# Nanobody mutants against a Pseudonocardia anti-sigma factor antagonist

The target is an anti-sigma factor antagonist from Pseudonocardia, possibly a single domain of it: MSSHPEPLHLDVGTEADGRPRVTVRGELSYITAPAVDEQLRALPGPGPGHGGADVVIDLAEVSFCDSSGLAALLSAHRRTSRRGGTVVLRSPQGPMRRILRLTGVEVLFEIEETHAADLDAAAGSQA

The starting nanobody, numbered sequentially along its chain, is the first baseline: EVQLVESGGGLVQAGGSLRLSCVASGITLSDRYMAWYRQPPGNERDWVATIYETTEGTADSVKGRFTVSRDNAKNTLYLQMNSLEPEDTATYYCWDFFTNIWGQGTLVTVSS

Predicted complex (target, then binder):
């Protein structure tokens, strides 16, 4: 029986412009991707008649991603696109950025970069 | 069993065009994440083009010259290659993300 620590933390929030956001911290792997996919499926849809149903997935603190993690992102893309929205991937770093590029998956998304200073301020705001 | 078979490669002069085909069996290609890759001689395999549902995209090095498409009735993925350059010389592979199956490849040689 395989047993793994919980390497994943998910935070759900809302951008200032009203777009729902899921922040993913840790590993996005075959063990953790189902939880990410479930959270993304649970996000509220757009209001009636809206074509734009954008979703932000903040990846700045994702340390690892494999094909199962990519499948969760592809599922989010499919779901969001069918309702007229776009999935924005925020600040994929290192290994995450590499696998998105090597697989070509990044071309399906808008990539948004966040300044390092902004990330540091956000992480320290609860002190 | 899933199989992907590429065809359409060959020798072509710079500036020319080729259309590669990838015929699938054992799976239905519609709505799947499929991609074309290429491996130039002595180099690593590089991503070329992707199609997923109705969204498609290409690598910067081939943007505007290559187009990926899918014919669901023929269960076939295509790569239309125009304005070929010698740097496009490579073995081209199709790939299915969900099964992680590759074809055997088709060689494209672009002469100057």
């Amino acid at each position: 029986m395989s047993s793994h620590p919980e390497p994943l933390h998910l935070d759900v929030g809302t951008e200032a412009d009203g777009r729902p956001r899921v922040t993913v911290r840790g590993e996005l792997s075959y063990i953790t991707a189902p939880a990410v996919d479930e959270q993304l499926r649970a996000l509220p849809g757009p209001g009636p008649g809206h074509g734009g149903a954008d979703v932000v997935i903040d990846l700045a603190e994702v340390s690892f991603c494999d094909s199962s993690g990519l499948a969760a992102l592809l599922s989010a893309h499919r779901r969001t696109s069918r309702r007229g929205g776009t999935v924005v991937l925020r600040s994929p770093q290192g290994p995450m950025r590499r696998i998105l590029r090597l697989t070509g998956v990044e071309v399906l998304f808008e990539i948004e970069e966040t300044h390092a200073a902004d990330l540091d301020a956000a992480a320290g705001s609860q002190a | 069993e899933v199989q992907l078979v590429e065809s359409g490669g060959g020798l072509v002069q710079a500036g020319g065009s080729l259309r590669l085909s990838c015929v699938a069996s054992g799976i239905t290609l519609s709505d799947r994440y499929m991609a074309w890759y290429r491996q130039p001689p002595g180099n690593e395999r590089d991503w070329v083009a992707t199609i997923y549902e109705t969204t498609e995209g290409t690598a910067d090095s081939v943007k505007g010259r290559f187009t990926v498409s899918r014919d669901n009735a023929k269960n076939t993925l295509y790569l239309q290659m125009n304005s070929l350059e010698p740097e496009d010389t490579a073995t081209y592979y199709c790939w299915d993300f969900f099964t992680n199956i590759w074809g055997q490849g088709t060689l494209v040689t672009v002469s100057s």

All structures here are computed, and each change's effect is inferred from a predicted interface rather than measured.

## Mutant 1

Problem: What does F98Y, in the binder's CDR3, do to predicted affinity?

Solution: Predicted affinity is higher, and the mutant becomes the baseline. Phe98 only grazes target Ala71, while Tyr98 brushes target Leu74 and Arg78. A hydroxyl may suit this partly polar edge of the site, but such faint contacts do not really explain the gain.

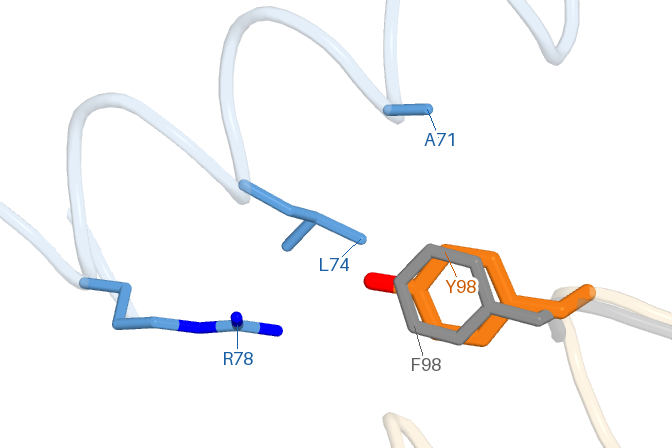
F98Y beside target Ala71, Leu74 and Arg78, with the old side chain in gray, the new one in orange and the target's residues in blue. Each close-up shows one of several predicted models, with close polar atoms joined by dashes; the text goes by what most predictions agree on, which may be fewer bonds.

## Mutant 2

Problem: How does the baseline respond to Y52F and E53D together in CDR2?

Solution: The pair is predicted to be advantageous and is carried forward. Phe52 gives up the tyrosine's hydrogen bonds to target Arg78 and the Leu74 backbone, yet still lies against target Leu74, His77, Arg78 and Leu108. The ring therefore seems to matter more than its hydroxyl.

Glu53 forms salt bridges with target Arg78 and Arg82; the shorter Asp53 keeps the Arg82 bridge and still touches Arg78. Binder Thr50 loses contact with target Val107. Neither replacement can be credited alone.

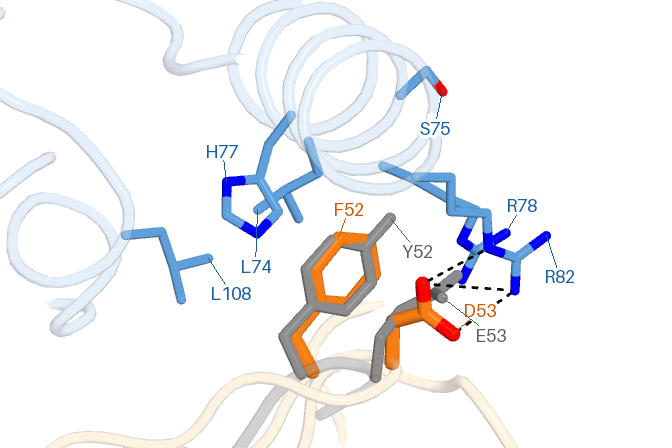
Y52F and E53D with target Leu74, His77, Arg78, Arg82 and Leu108.

## Mutant 3

Problem: What follows from D31S in CDR1 combined with D53K in CDR2?

Solution: This is a far poorer predicted binder, and it is set aside. In the baseline, the Asp31 backbone hydrogen-bonds to target Arg78, and Asp53 pairs with target Arg82. The mutant cannot be placed reliably on the target. Removing two acids and adding a lysine near two arginines plausibly turns attraction into repulsion.

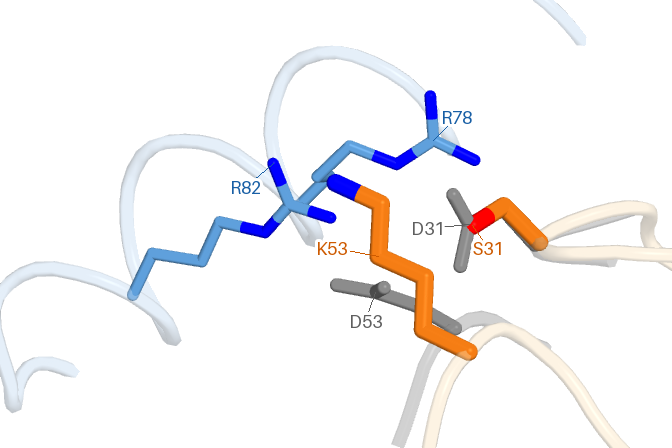
D53K and D31S, laid onto the baseline's pose, near target Arg78 and Arg82.

## Mutant 4

Problem: What is the effect of F97V in CDR3?

Solution: It is computed to be strongly unfavorable, so Phe97 stays. The ring covers target Ser67, Leu70, Ala71 and Leu74 along a helix. Valine reaches only the first two, adding a backbone hydrogen bond to Ser67. Binder Tyr37 gains contact with target Thr103, while binder Phe52 loses target His77. A short side chain branched close to the backbone may fit this surface poorly.

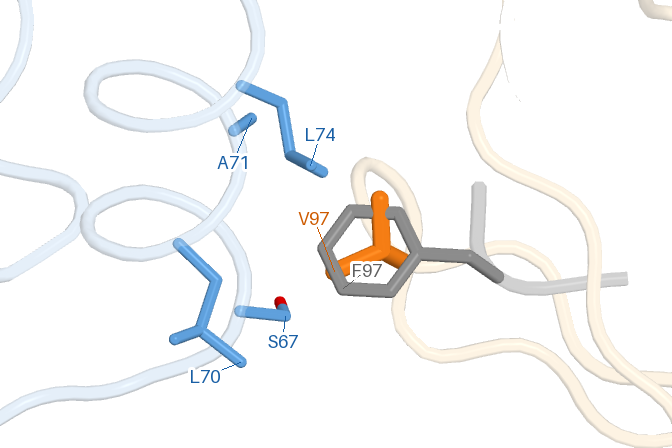
F97V with target Ser67, Leu70, Ala71 and Leu74.

## Mutant 5

Problem: How does N100D in CDR3 compare with the baseline?

Solution: It is predicted to be tolerated, with essentially no change, and the baseline keeps Asn100. Neither side chain makes lasting contact with the target, so the added charge presumably has no partner to attract or repel.

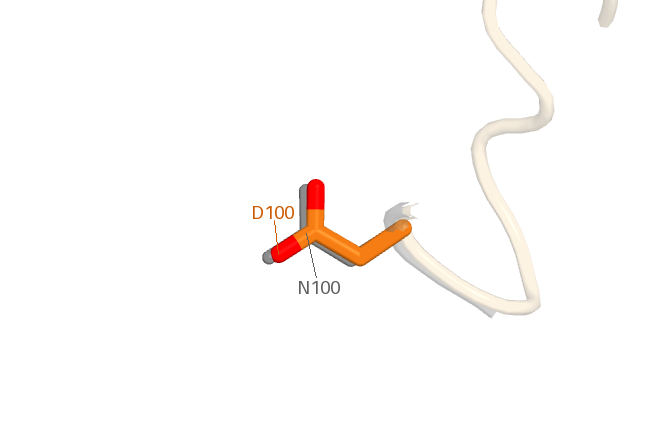
N100D, with no target residue close enough to be drawn.

## Mutant 6

Problem: What happens with F52I in CDR2?

Solution: Predicted affinity is much lower, and Phe52 is retained. Its ring rests against target Leu74, His77, Arg78 and Leu108, whereas the isoleucine mutant has no dependable docking arrangement. Both residues are hydrophobic, which suggests that this position needs the broad, flat face shared by phenylalanine and tyrosine.

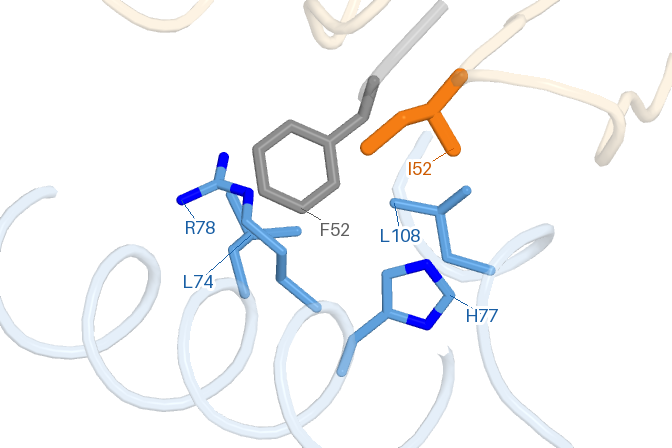
F52I with target Leu74, His77, Arg78 and Leu108.

## Mutant 7

Problem: How do Y33N, T55W and F97W, one in each CDR, act together?

Solution: They are predicted to be severely damaging and are discarded. Baseline Tyr33 nestles against target Leu74, Val105 and Leu108 and hydrogen-bonds to the target backbone at Thr103, Gly104 and Val105. Thr55 hydrogen-bonds to target His77 and touches Leu108, while Phe97 covers its stretch of helix.

The mutant's placement is uncertain. Asparagine probably cannot span the tyrosine's site, and either tryptophan could crowd the interface, but their shares cannot be separated.

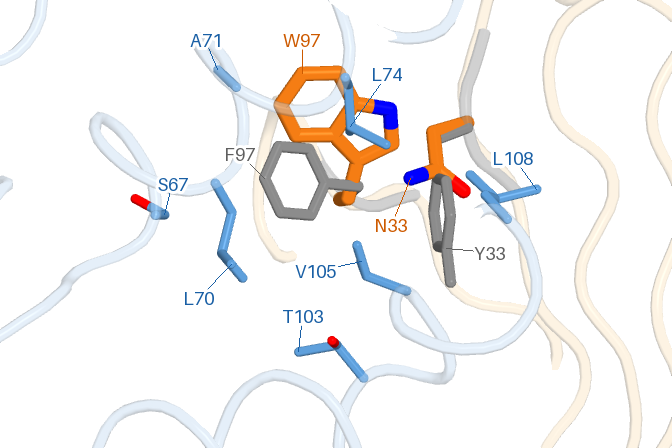
F97W and Y33N, laid onto the baseline's pose, with target Ser67, Leu70, Leu74, Thr103, Val105 and Leu108.

## Mutant 8

Problem: What comes of D53Y in CDR2 with F97Y and Y98R in CDR3?

Solution: The set is expected to hurt greatly, leaving the baseline unchanged. Tyr53 touches target Arg78 but cannot keep the salt bridge to Arg82. Tyr97 gains a hydrogen bond to the target's Ser67 backbone and loses Ala71. Neither Tyr98 nor Arg98 holds a persistent contact, and binder Asp31 loses its backbone bond to target Arg78. Weaker charge complementarity with the target's arginines is one possible cause.

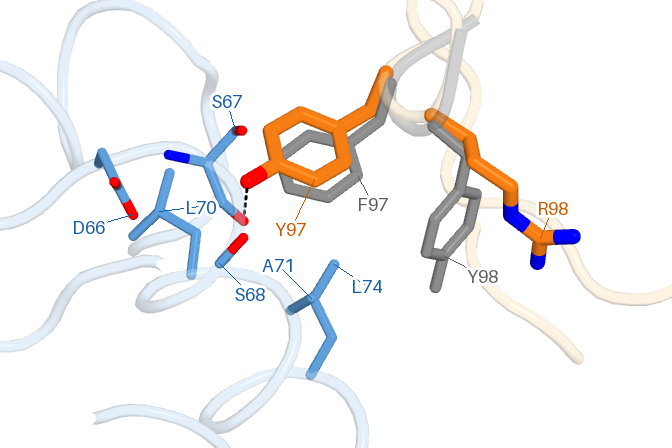
F97Y and Y98R with target Ser67, Leu70, Ala71 and Leu74.

## Mutant 9

Problem: What does Y33W in CDR1 do?

Solution: It yields a much poorer predicted binder, with no trustworthy position on the target, so Tyr33 stays. Tyrosine sets its ring against target Leu74, Val105 and Leu108 while bonding to the backbone from Thr103 to Val105. The bulkier tryptophan has no hydroxyl and probably cannot do both jobs.

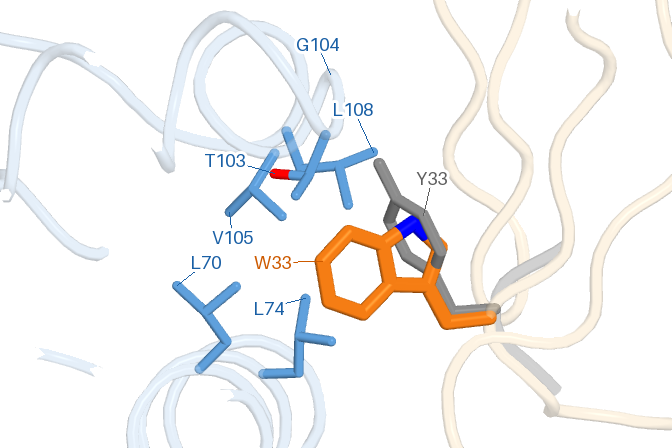
Y33W with target Leu74, Thr103, Gly104, Val105 and Leu108.

## Mutant 10

Problem: What is the result of Y33F in CDR1 with D53E and T55I in CDR2?

Solution: Predicted affinity is far lower, and none is kept. Phe33 preserves the hydrophobic contacts but loses all of the tyrosine's hydrogen bonds to the target backbone. Glu53 bridges to target Arg78 instead of Arg82. Ile55 still touches target Leu108 but loses His77. Since earlier baselines accommodate Glu53, the missing hydroxyls at binder positions 33 and 55 are the likelier causes.

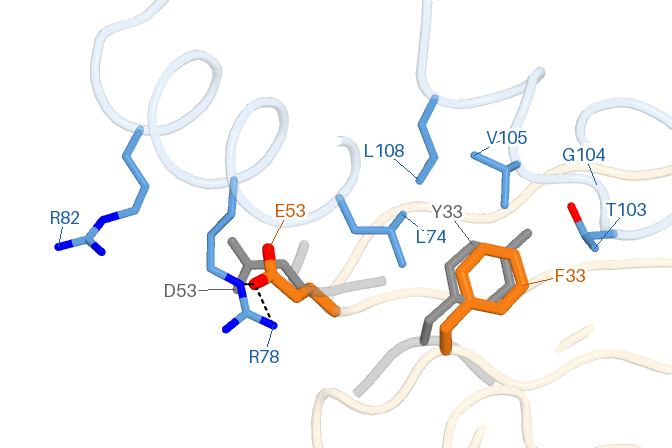
Y33F and D53E with target Leu74, Arg78, Arg82, Thr103, Gly104, Val105 and Leu108.

## Mutant 11

Problem: How does the design fare with R32H in CDR1, T55S in CDR2 and F97L in CDR3?

Solution: The combination is computed to be favorable and becomes the baseline. Binder position 32 has no stable contact before or after. Ser55 keeps the hydrogen bond to target His77 while shedding threonine's nonpolar contacts with His77 and Leu108. Leu97 meets target Ser67 and Leu70, giving up Ala71 and Leu74. Binder Tyr98 now rests against target Ala71, and binder Asp31 loses its backbone bond to target Arg78.

These contacts do not explain the gain or assign it to one replacement. Leu97 touches the same residues as Val97 in mutant 4, so shape or the accompanying replacements may make the difference.

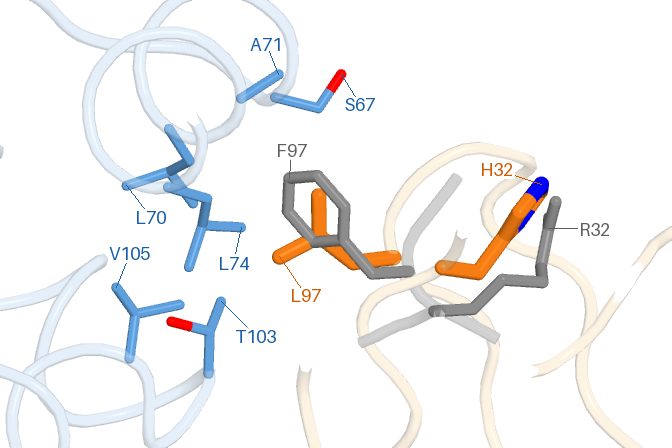
F97L and R32H with target Ser67, Leu70, Ala71 and Leu74.

## Mutant 12

Problem: What does Y33W in CDR1 do on this baseline?

Solution: It is predicted to be highly damaging and is dropped. Trp33 lies against target Leu74, Gly104, Val105 and Leu108, but makes none of the tyrosine's hydrogen bonds to the target backbone. Hydrophobic contact from a larger ring apparently does not make up for them.

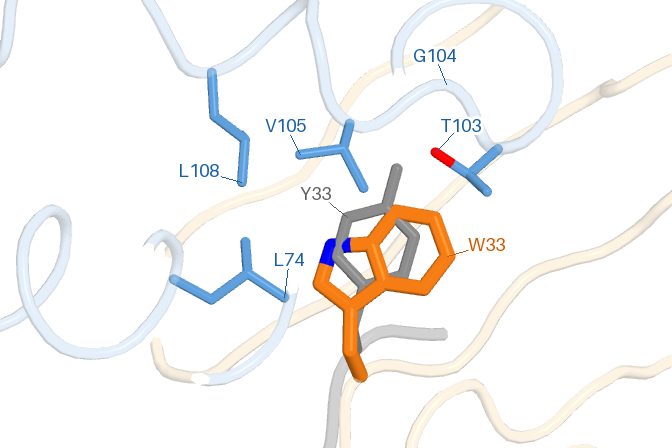
Y33W with target Leu74, Thr103, Gly104, Val105 and Leu108.

## Mutant 13

Problem: What is the effect of pairing D53S in CDR2 with L97Q in CDR3?

Solution: The pair is expected to hurt severely and is not adopted. In this baseline, Asp53 forms salt bridges with both target Arg78 and Arg82, and Leu97 contacts target Ser67 and Leu70. No convincing complex emerges for the mutant. Serine removes the charge and glutamine brings a polar amide toward a hydrophobic surface; either could be responsible.

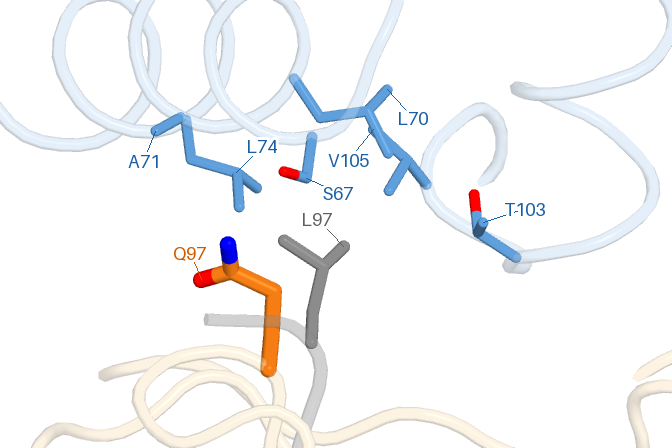
L97Q with target Ser67, Leu70, Ala71 and Leu74.

## Mutant 14

Problem: How do S30N and Y33P, both in CDR1, change the prediction?

Solution: Predicted affinity is lower, so the baseline stands. Ser30 skims target Arg78, and Asn30 skims both Arg78 and Arg82. Pro33 retains only target Leu74, losing the tyrosine's other contacts and hydrogen bonds. Binder Trp47 loses target Thr103, and binder Leu97 loses target Leu70.

Binder Thr50, however, now touches target Gly104 and Leu108 and hydrogen-bonds to the Gly104 backbone. This partial substitution may explain why the loss is milder than with Y33W.

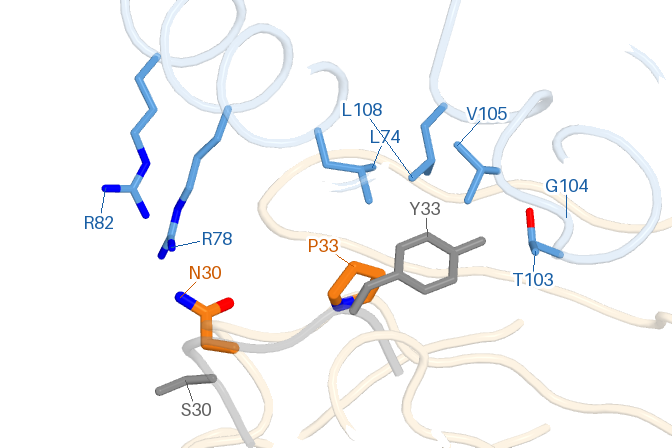
Y33P and S30N with target Leu74, Arg78, Arg82, Gly104, Val105 and Leu108.

## Mutant 15

Problem: What follows from D31P and Y33K in CDR1 with L97Q in CDR3?

Solution: The set is computed to be very unfavorable and is left behind. The mutant's binding position is unresolved. Asp31 only brushes target Arg78, though proline could reshape the binder's loop. Lys33 and Gln97 replace side chains that cover target Leu74, Val105, Leu108 and Leu70, and charged or polar groups probably suit that surface badly. No single cause is isolated.

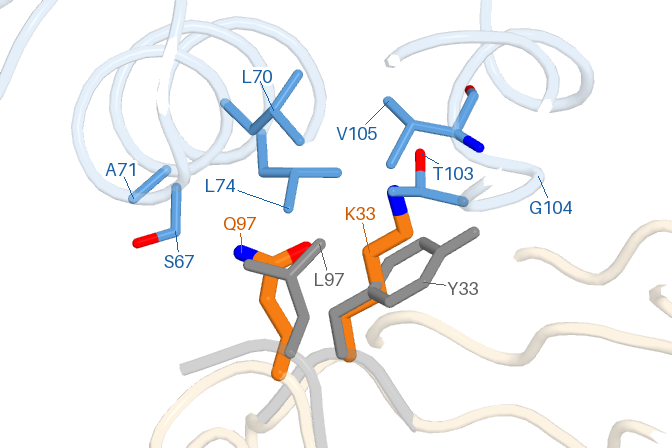
Y33K and L97Q, laid onto the baseline's pose, with target Ser67, Leu70, Leu74, Thr103, Gly104 and Val105.

## Mutant 16

Problem: What do D31E and Y33F in CDR1 do alongside T50W in CDR2?

Solution: They give a poorer predicted binder and are not kept. Glu31, like Asp31, merely grazes target Arg78. Phe33 loses target Leu108 and the backbone hydrogen bonds. Where Thr50 only skims the target, Trp50 bonds to the Gly104 backbone and covers Gly104, Val105, Val107 and Leu108.

Binder Leu97 gains target Ala71, but binder Trp47 loses target Val107, Phe52 loses target Leu108, and Ser55 loses its bond to target His77. The tryptophan may partly replace the tyrosine's role while displacing its neighbors.

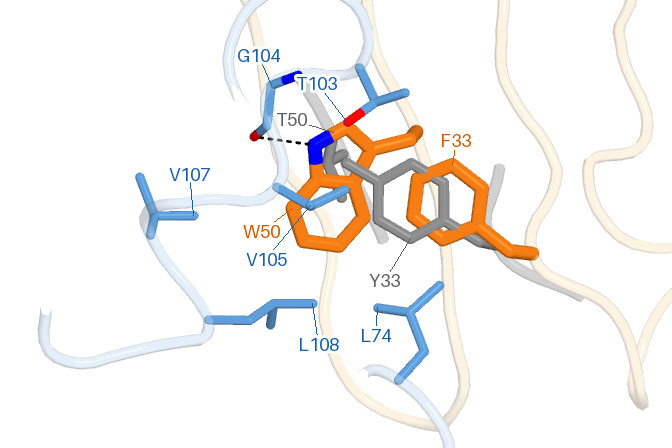
Y33F and T50W with target Leu74, Gly104, Val105, Val107 and Leu108.

## Mutant 17

Problem: How does T50Y in CDR2 fare by itself?

Solution: It is expected to hurt, and Thr50 remains. Tyrosine trades faint contacts with target Thr103 and Gly104 for firmer ones with Val107 and Leu108. Binder Asp31 regains its backbone bond to target Arg78, but binder Ser55 loses its bond to target His77. That bond also disappears in the Trp50 mutant, suggesting that bulk here shifts CDR2.

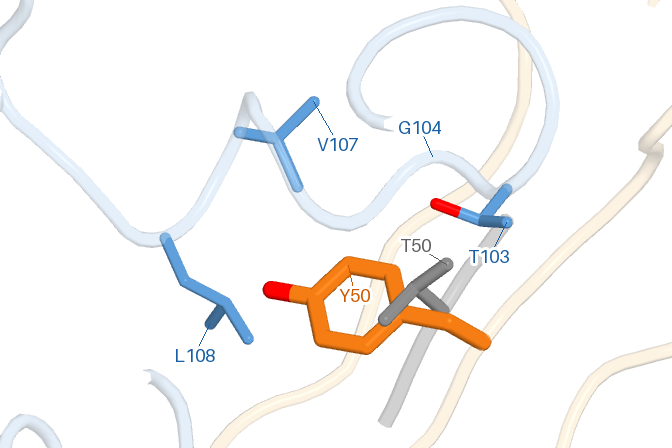
T50Y with target Thr103, Gly104, Val107 and Leu108.

## Mutant 18

Problem: What is the outcome of F52I in CDR2 with L97I in CDR3?

Solution: Predicted affinity is much lower, and the baseline is retained. The mutant has no reliable placement to match Phe52 against target Leu74, His77, Arg78 and Leu108, or Leu97 against target Ser67 and Leu70. F52I alone is predicted to be very damaging in mutant 6 and could account for this, leaving the effect of Ile97 unknown.

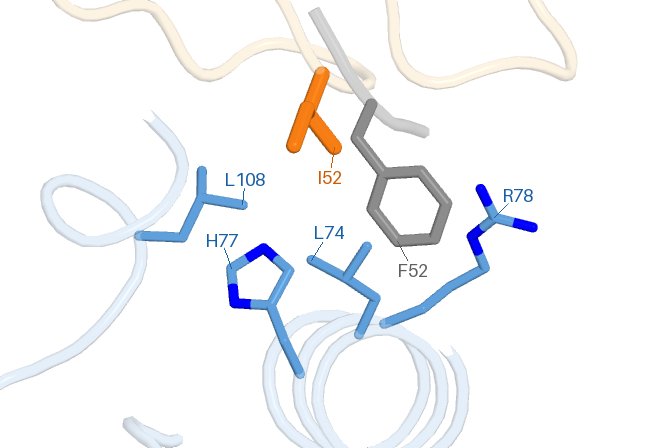
F52I with target Leu74, His77, Arg78 and Leu108.

## What the predictions favor

The best design overall is mutant 11, carrying R32H, Y52F, E53D, T55S, F97L and F98Y. It is a far better predicted binder than the start, and its interface is modelled with confidence.

Its sequence is: EVQLVESGGGLVQAGGSLRLSCVASGITLSDHYMAWYRQPPGNERDWVATIFDTSEGTADSVKGRFTVSRDNAKNTLYLQMNSLEPEDTATYYCWDLYTNIWGQGTLVTVSS

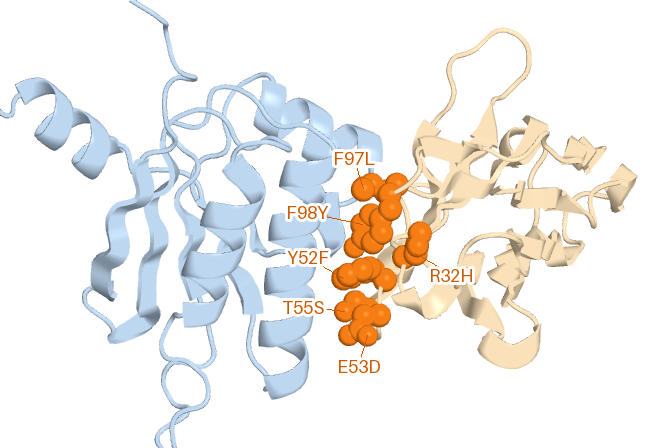
The whole final complex, with the target in pale blue, the binder in pale orange and the side chains that differ from the start as orange spheres.

The target offers a hydrophobic helical surface, accessible backbone around Gly104, and an arginine-rich edge. The predictions favor tyrosine at binder position 33, combining a ring against target Leu74, Val105 and Leu108 with hydrogen bonds to the backbone from Thr103 to Val105. They also favor a flat aromatic ring at 52, an acid at 53 facing target Arg78 and Arg82, and a small hydroxyl side chain at 55 for target His77.

In CDR3, leucine or phenylalanine at 97 suits target Ser67 and Leu70, and tyrosine at 98 lies against target Ala71 and Leu74. Three unvaried binder residues complete the interface: Tyr37 bonds to the target's Leu102 backbone, Trp47 covers target Thr103, Gly104 and Val107, and Trp95 touches target Thr103.

Single replacements argue against tryptophan at binder position 33, tyrosine at 50, isoleucine at 52 and valine at 97. With less certainty, the combined mutants argue against any other replacement of Tyr33, loss of the negative charge at 53, bulky hydrophobic residues at 55 and polar residues at 97.